# Reading a nanobody interface on a bacterial maturase

The target, a maturase from the Terrabacteria group (possibly a single domain of it): MHDSDFRIVTRFQSEFRGLAEYYQLAYNRHRLGLLRWITERSLTKTLGHKNKISVNKVWNRYRATWQTPAGPRRGLQVKVERGKGKKPLVARWGGVSLARRTTRVTLKDELPVVWRKRPAELIDRLMSGRCELCKAQTEVEVHHIRRLSDLRPGSQVQQPDWAKQMASRRRKALIVCRDCHSGIHSGPSVRQDSVESTLESRVR

The starting nanobody: QVQLQESGGGLVQAGGSLRLSCAASGSISSDYVMGWYRQAPGKQREFVAISYAGYTLYAGSVKGRFTISRDNAKNTVYLQMNSLEPEDTAVYYCNVYEPGADYWGQGTQVTVSA

Residues are numbered sequentially along each chain, not by an antibody scheme. Every structure and outcome here comes from computation, not from measurement.

The site is largely helical. Target Gly33, Leu34 and Trp37 form a nonpolar patch, bordered by His30, Arg31, Arg36, Glu40 and Arg41. In the starting design, our first lead, binder Val33 of CDR1 and Ile50 of CDR2 rest on target Trp37, while binder Tyr52 and Tyr55 cover target Leu34. CDR3 reaches target Glu40, Arg63 and Arg74. Each mutant is made from the current lead and compared with it.

## CDR2 and CDR3 along the target helix

The first mutant changes tyrosine 52 to phenylalanine and leucine 57 to histidine, and it comes out behind in the prediction. In the lead, binder Tyr52 hydrogen-bonds to the backbone of target His30 and lies over Gly33 and Leu34, while binder Leu57 touches target Met127. The mutant cannot be placed reliably, and either the missing hydroxyl or the more polar histidine could be responsible.

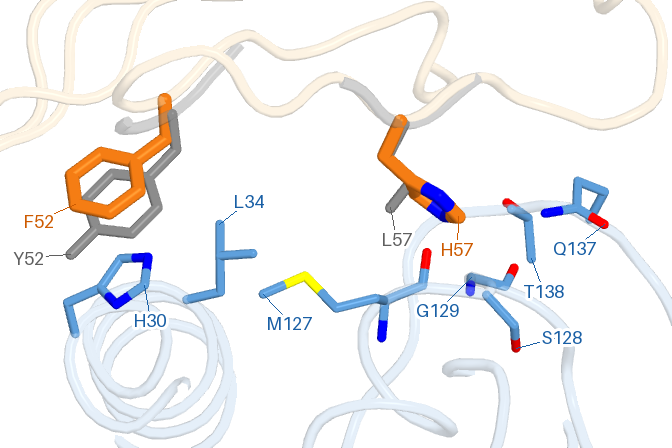
Tyrosine 52 to phenylalanine and leucine 57 to histidine, overlaid on the lead's pose, with old side chains gray, new ones orange, and target residues including His30, Leu34 and Met127 blue. These views use one predicted model apiece and draw its polar contacts as dashes; only those that persist from model to model count as bonds in the text.

Mutating tyrosine 52 to aspartate alone reduces predicted binding. No dependable binding mode emerges. A short, charged side chain is probably a poor cover for target Gly33 and Leu34, where glycine leaves room for a flat ring.

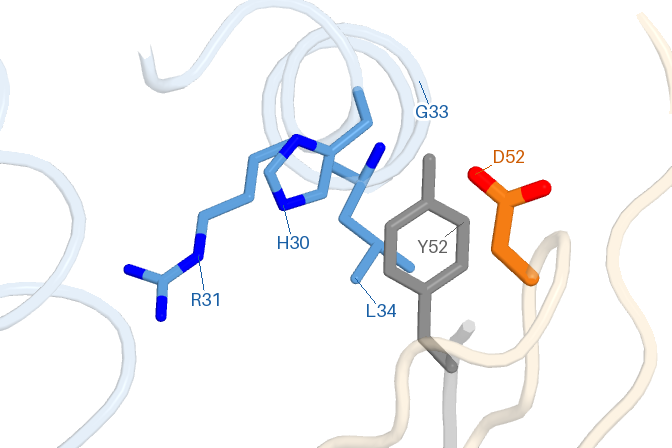
Tyrosine 52 to aspartate, beside target His30, Gly33 and Leu34.

With tyrosine 52 to lysine, tyrosine 55 to valine and tyrosine 97 to tryptophan, computed binding goes down. The lead's Tyr55 lies against target Arg31 and Leu34, and its Tyr97 touches target Trp37 and hydrogen-bonds to Glu40. Three contacting rings change at once and the placement becomes uncertain, so the cost cannot be apportioned.

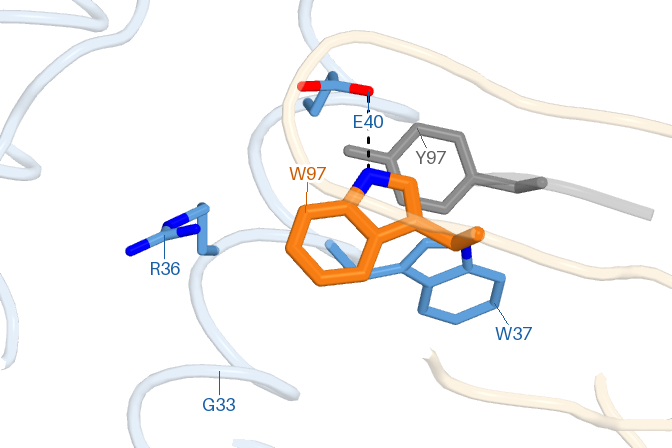
Tyrosine 97 to tryptophan, near target Arg36, Trp37 and Glu40.

Combining tyrosine 52 to asparagine, tyrosine 97 to methionine and glycine 100 to asparagine is predicted to be damaging. The lead's Gly100 hydrogen-bonds through its backbone to target Glu40 and Arg63. The new complex is too uncertain to show whether those bonds survive, but losing two aromatic rings may be explanation enough.

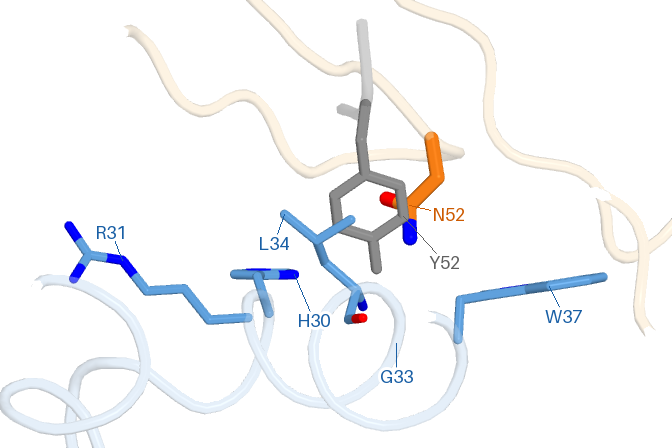
Tyrosine 52 to asparagine, with target His30, Gly33, Leu34 and Trp37.

A mutant carrying leucine 57 to glutamine, proline 99 to threonine and glycine 100 to leucine is computed to be unfavorable. It replaces side chains that meet target Met127 and Arg36, and it finds no convincing fit. Proline restricts a backbone and glycine permits unusual turns, so replacing both may also reshape CDR3.

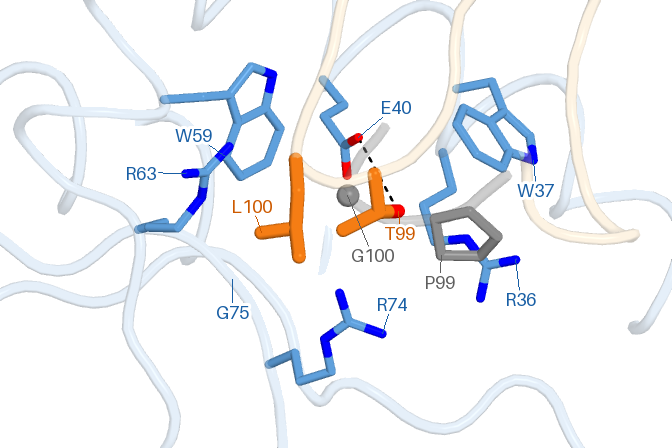
Proline 99 to threonine and glycine 100 to leucine, among target Arg36, Glu40, Trp59 and Arg63.

Predicted binding is reduced by leucine 57 to threonine together with tyrosine 97 to phenylalanine. The new contacts cannot be trusted. Chemically, phenylalanine lacks the hydroxyl that bonds to target Glu40, and threonine offers target Met127 less nonpolar surface, so either loss could matter.

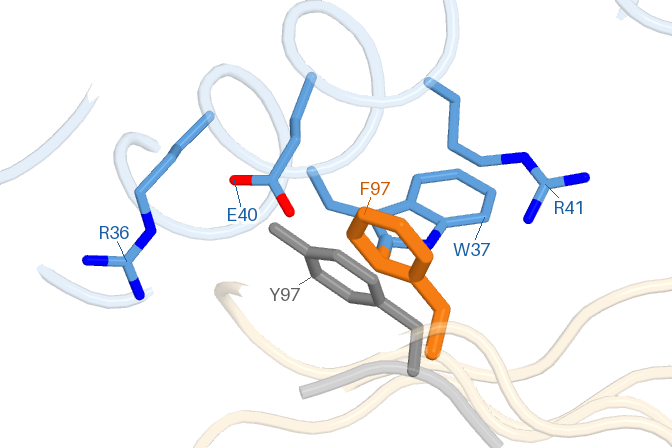
Tyrosine 97 to phenylalanine, beside target Trp37, Glu40 and Arg41.

Tyrosine 52 to lysine and tyrosine 97 to tryptophan return, now with tyrosine 58 to tryptophan, and the mutant comes out behind in the prediction. Its position on the target is unresolved. Binder Tyr58 has no stable contact in the lead, which makes the other two mutations the likelier causes. The starting design remains the current lead.

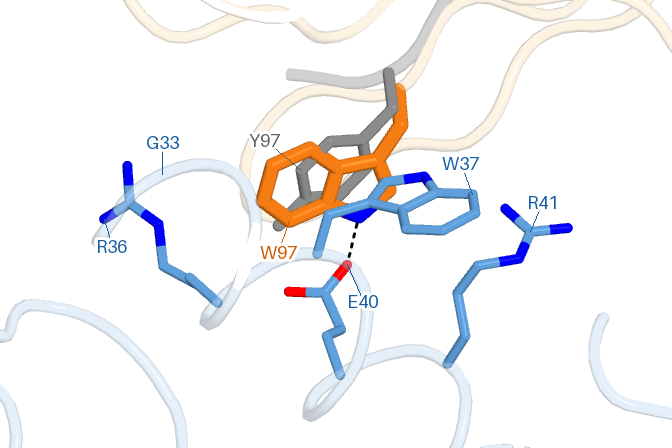
Tyrosine 97 to tryptophan, with target Gly33, Trp37, Glu40 and Arg41.

## CDR3 beside target Trp59, Arg63 and Arg74

With glycine 100 to alanine and alanine 101 to tyrosine, computed binding goes up sharply. Binder Ala100 keeps the backbone hydrogen bonds to target Glu40 and Arg63 and adds contact with Trp59 and Gly75. Where binder Ala101 only grazes the target, Tyr101 lies against Arg63 and Arg74. Target Arg74 also gains packing from binder Glu98 and a hydrogen bond from the backbone of binder Pro99.

The methyl group plausibly fills a small gap, and aromatic rings pair well with arginine's flat, charged end, though neither mutation is tested alone. Both are carried forward in the new lead.

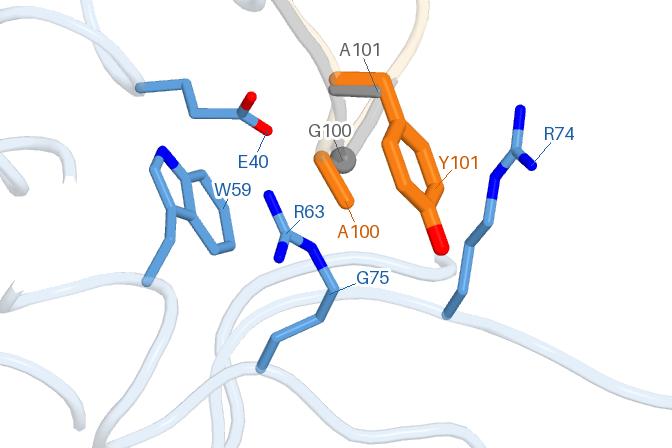
Glycine 100 to alanine and alanine 101 to tyrosine, with target Glu40, Trp59, Arg63, Arg74 and Gly75.

## The CDR2 edge near target His30

On its own, glycine 54 to histidine is predicted to be advantageous. Binder Gly54 has no lasting contact, and His54 only brushes target Asn28 and His30. The nanobody shifts, however: its Asp31 gains a salt bridge to target Arg29, while its Tyr37 loses a hydrogen bond to target Arg41. The histidine's light contacts hardly explain the gain, which may come from the repositioning. This mutant becomes the current lead.

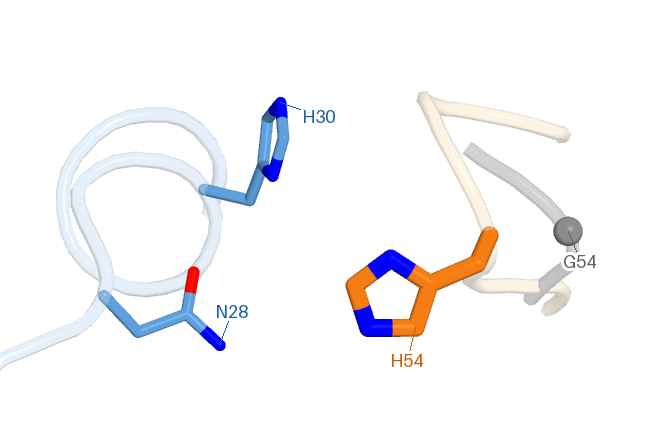
Glycine 54 to histidine, next to target Asn28 and His30.

After tyrosine 55 to phenylalanine, tyrosine 58 to leucine and tyrosine 101 to isoleucine, predicted binding is essentially unchanged. The binder moves, and its residue 55 trades target His30, Arg31 and Leu34 for Met127. Binder Leu58 makes no lasting contact, and Ile101 keeps target Arg74 but not Arg63. The salt bridge to target Arg29 disappears, while binder Tyr52 regains its bond to the target His30 backbone. Gains may offset losses, and the mutations are not kept.

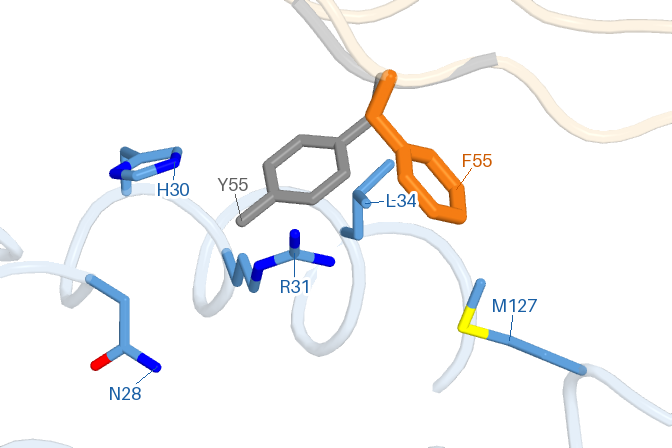
Tyrosine 55 to phenylalanine, among target His30, Arg31, Leu34 and Met127.

## The helix face around target Gly33 and its flanks

The combination of isoleucine 28 to leucine, valine 33 to tyrosine and threonine 56 to proline comes out ahead in the prediction. Binder Val33 touches only target Trp37, whereas Tyr33 spans Gly33, Arg36 and Trp37 on the target, hydrogen-bonding to the Gly33 backbone and to Arg36. Binder Leu28 makes no stable contact, and Pro56 just skims target Leu34.

As the nanobody resettles, its Phe47 and Leu57 reach target Trp37 and its Tyr52 reaches target Leu98. The salt bridge to target Arg29, the hydrogen bond to target Arg31 and binder Tyr97's contact with Trp37 are lost. Tyr33 seems the likeliest contributor, but all three mutations arrive together and all enter the lead.

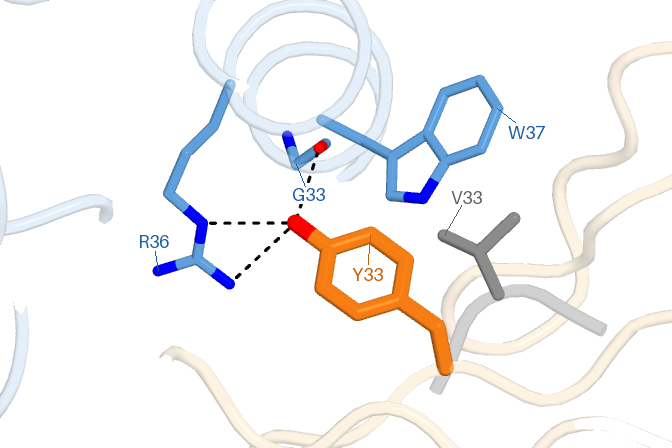
Valine 33 to tyrosine, against target Gly33, Arg36 and Trp37.

Changing alanine 100 to aspartate and tyrosine 101 to alanine sends computed binding steeply down. Binder Asp100 forms a salt bridge with target Arg74 but gives up Trp59 and Arg63. Binder Ala101 holds neither arginine, and Pro99 loses its backbone bond to target Arg74. A new charge pair apparently cannot repay so much lost packing and hydrogen bonding.

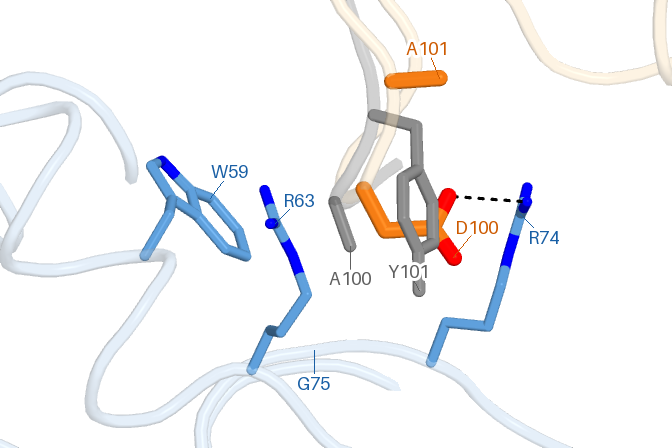
Alanine 100 to aspartate and tyrosine 101 to alanine, near target Trp59, Arg63 and Arg74.

Pairing tyrosine 33 to leucine with tyrosine 55 to alanine is computed to be unfavorable. Binder Leu33 retains only target Trp37 and makes neither of the tyrosine's hydrogen bonds. Binder Ala55 still meets target His30 and Leu34 but no longer Arg31. Both smaller side chains cover less of the helix, and both may contribute.

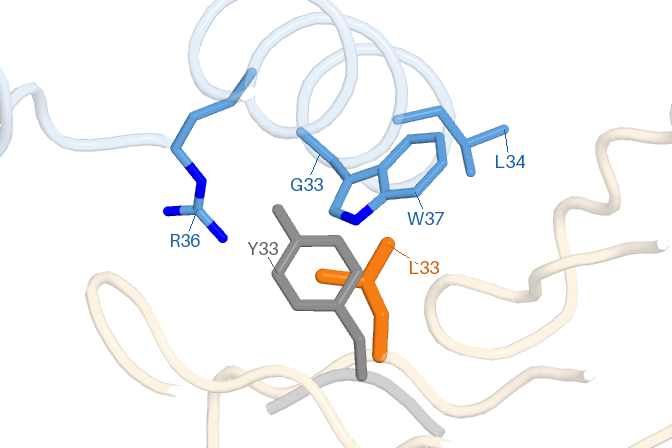
Tyrosine 33 to leucine, with target Gly33, Leu34, Arg36 and Trp37.

Tyrosine 33 to valine, tyrosine 58 to glycine and alanine 100 to phenylalanine together reduce predicted binding. Binder Val33 again reaches only target Trp37, and Gly58 drops a faint contact with target Met127. Binder Phe100 lies against target Glu40, Trp59, Arg74 and Gly75, yet CDR3 loses its backbone bonds to Arg63 and Arg74 and its salt bridge to Arg74. The ring may displace the loop, although the reversion at position 33 could also account for the result.

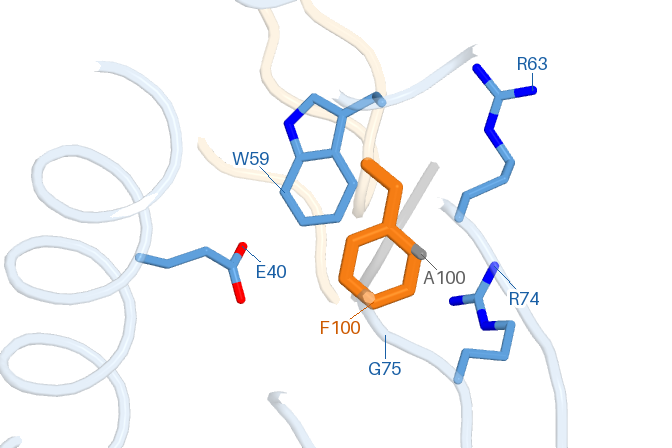
Alanine 100 to phenylalanine, among target Glu40, Trp59, Arg74 and Gly75.

A mutant with aspartate 31 to alanine, tyrosine 55 to aspartate and tyrosine 97 to phenylalanine comes out far behind in the prediction. In the current lead, binder Asp31 forms a salt bridge with target Arg36. The mutant has no credible placement, perhaps because it removes that charge, the ring over target His30, Arg31 and Leu34, and the hydroxyl for target Glu40 all at once.

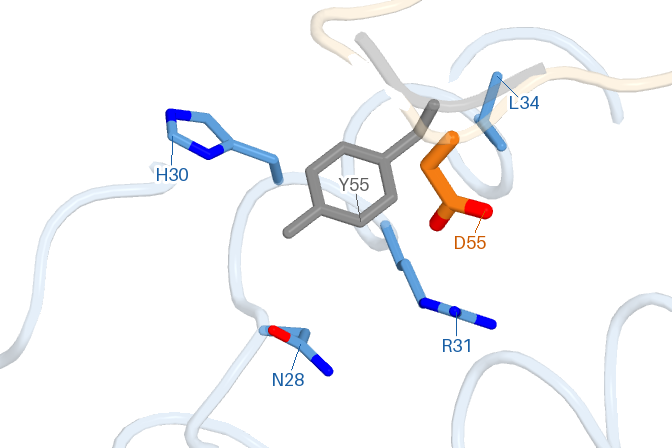
Tyrosine 55 to aspartate, overlaid on the lead's pose beside target His30, Arg31 and Leu34.

Aspartate 31 to asparagine, tyrosine 33 to phenylalanine and tyrosine 97 to phenylalanine are jointly predicted to be severely damaging. Side-chain shapes hardly change, yet no reliable complex results. The missing charge and hydroxyls serve target Arg36, Glu40 and the Gly33 backbone in the lead, which suggests that these polar links matter as a group.

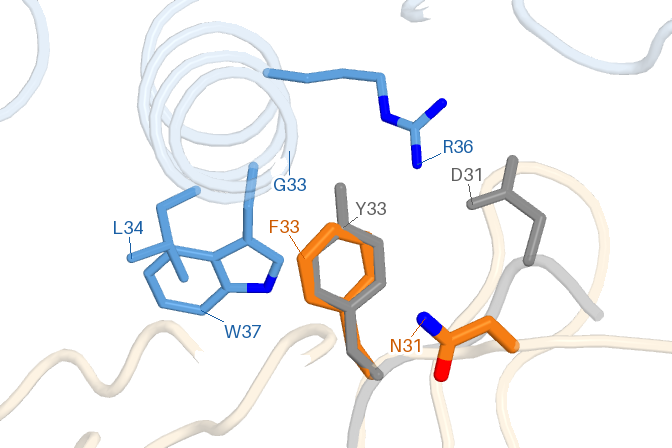
Tyrosine 33 to phenylalanine and aspartate 31 to asparagine, superimposed on the lead's pose near target Gly33, Arg36 and Trp37.

With tyrosine 33 to serine alone, computed binding goes down. Binder Ser33 makes no persistent contact, and Tyr52 and Leu57 lose some of their packing. New contacts from binder Tyr37 to target Arg41 and from binder Tyr97 to target Trp37 do not appear to compensate. This isolates the value of binder Tyr33, whose ring probably both covers the helix and carries the hydroxyl to its partners.

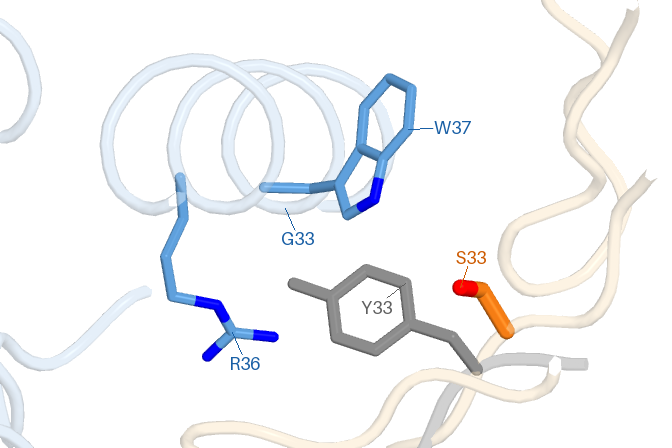
Tyrosine 33 to serine, facing target Gly33, Arg36 and Trp37.

## The interface as a whole

The best design overall is the current lead: QVQLQESGGGLVQAGGSLRLSCAASGSLSSDYYMGWYRQAPGKQREFVAISYAHYPLYAGSVKGRFTISRDNAKNTVYLQMNSLEPEDTAVYYCNVYEPAYDYWGQGTQVTVSA

It carries Leu28, Tyr33, His54, Pro56, Ala100 and Tyr101. Its predicted binding is greatly improved over the start, and its interface is modelled with moderate confidence.

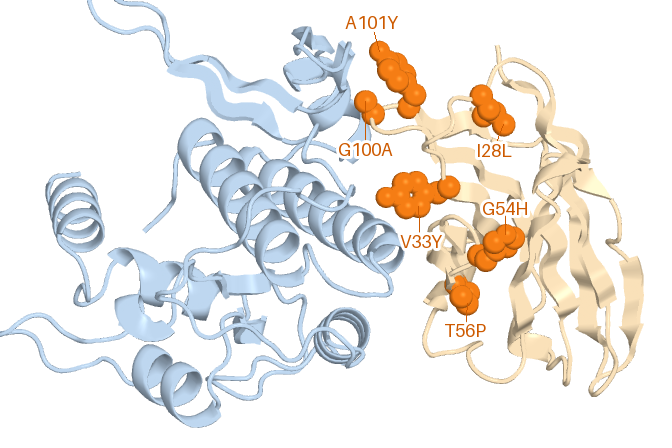
The final complex, with the target pale blue, the binder pale orange and side chains that differ from the start as orange spheres.

Along the target helix, the predictions favor tyrosines at binder positions 33, 52 and 97, with nonpolar Phe47, Ile50 and Leu57 around target Trp37. Single mutations support Tyr33 and Tyr52. The case for binder Tyr97 opposite target Glu40, binder Asp31 opposite target Arg36 and a ring at position 55 rests on combined mutations. At the edge, histidine is favored over glycine at position 54.

Beside target Trp59, Arg63 and Arg74, the predictions favor a small alanine at binder position 100, with the loop's backbone hydrogen bonds intact, followed by a large side chain. Tyrosine serves there, and isoleucine is tolerated in one combination. The predicted losses argue against mutants that put bulk or charge at position 100, shrink the contacting rings, or strip the polar groups that meet target Arg36 and Glu40.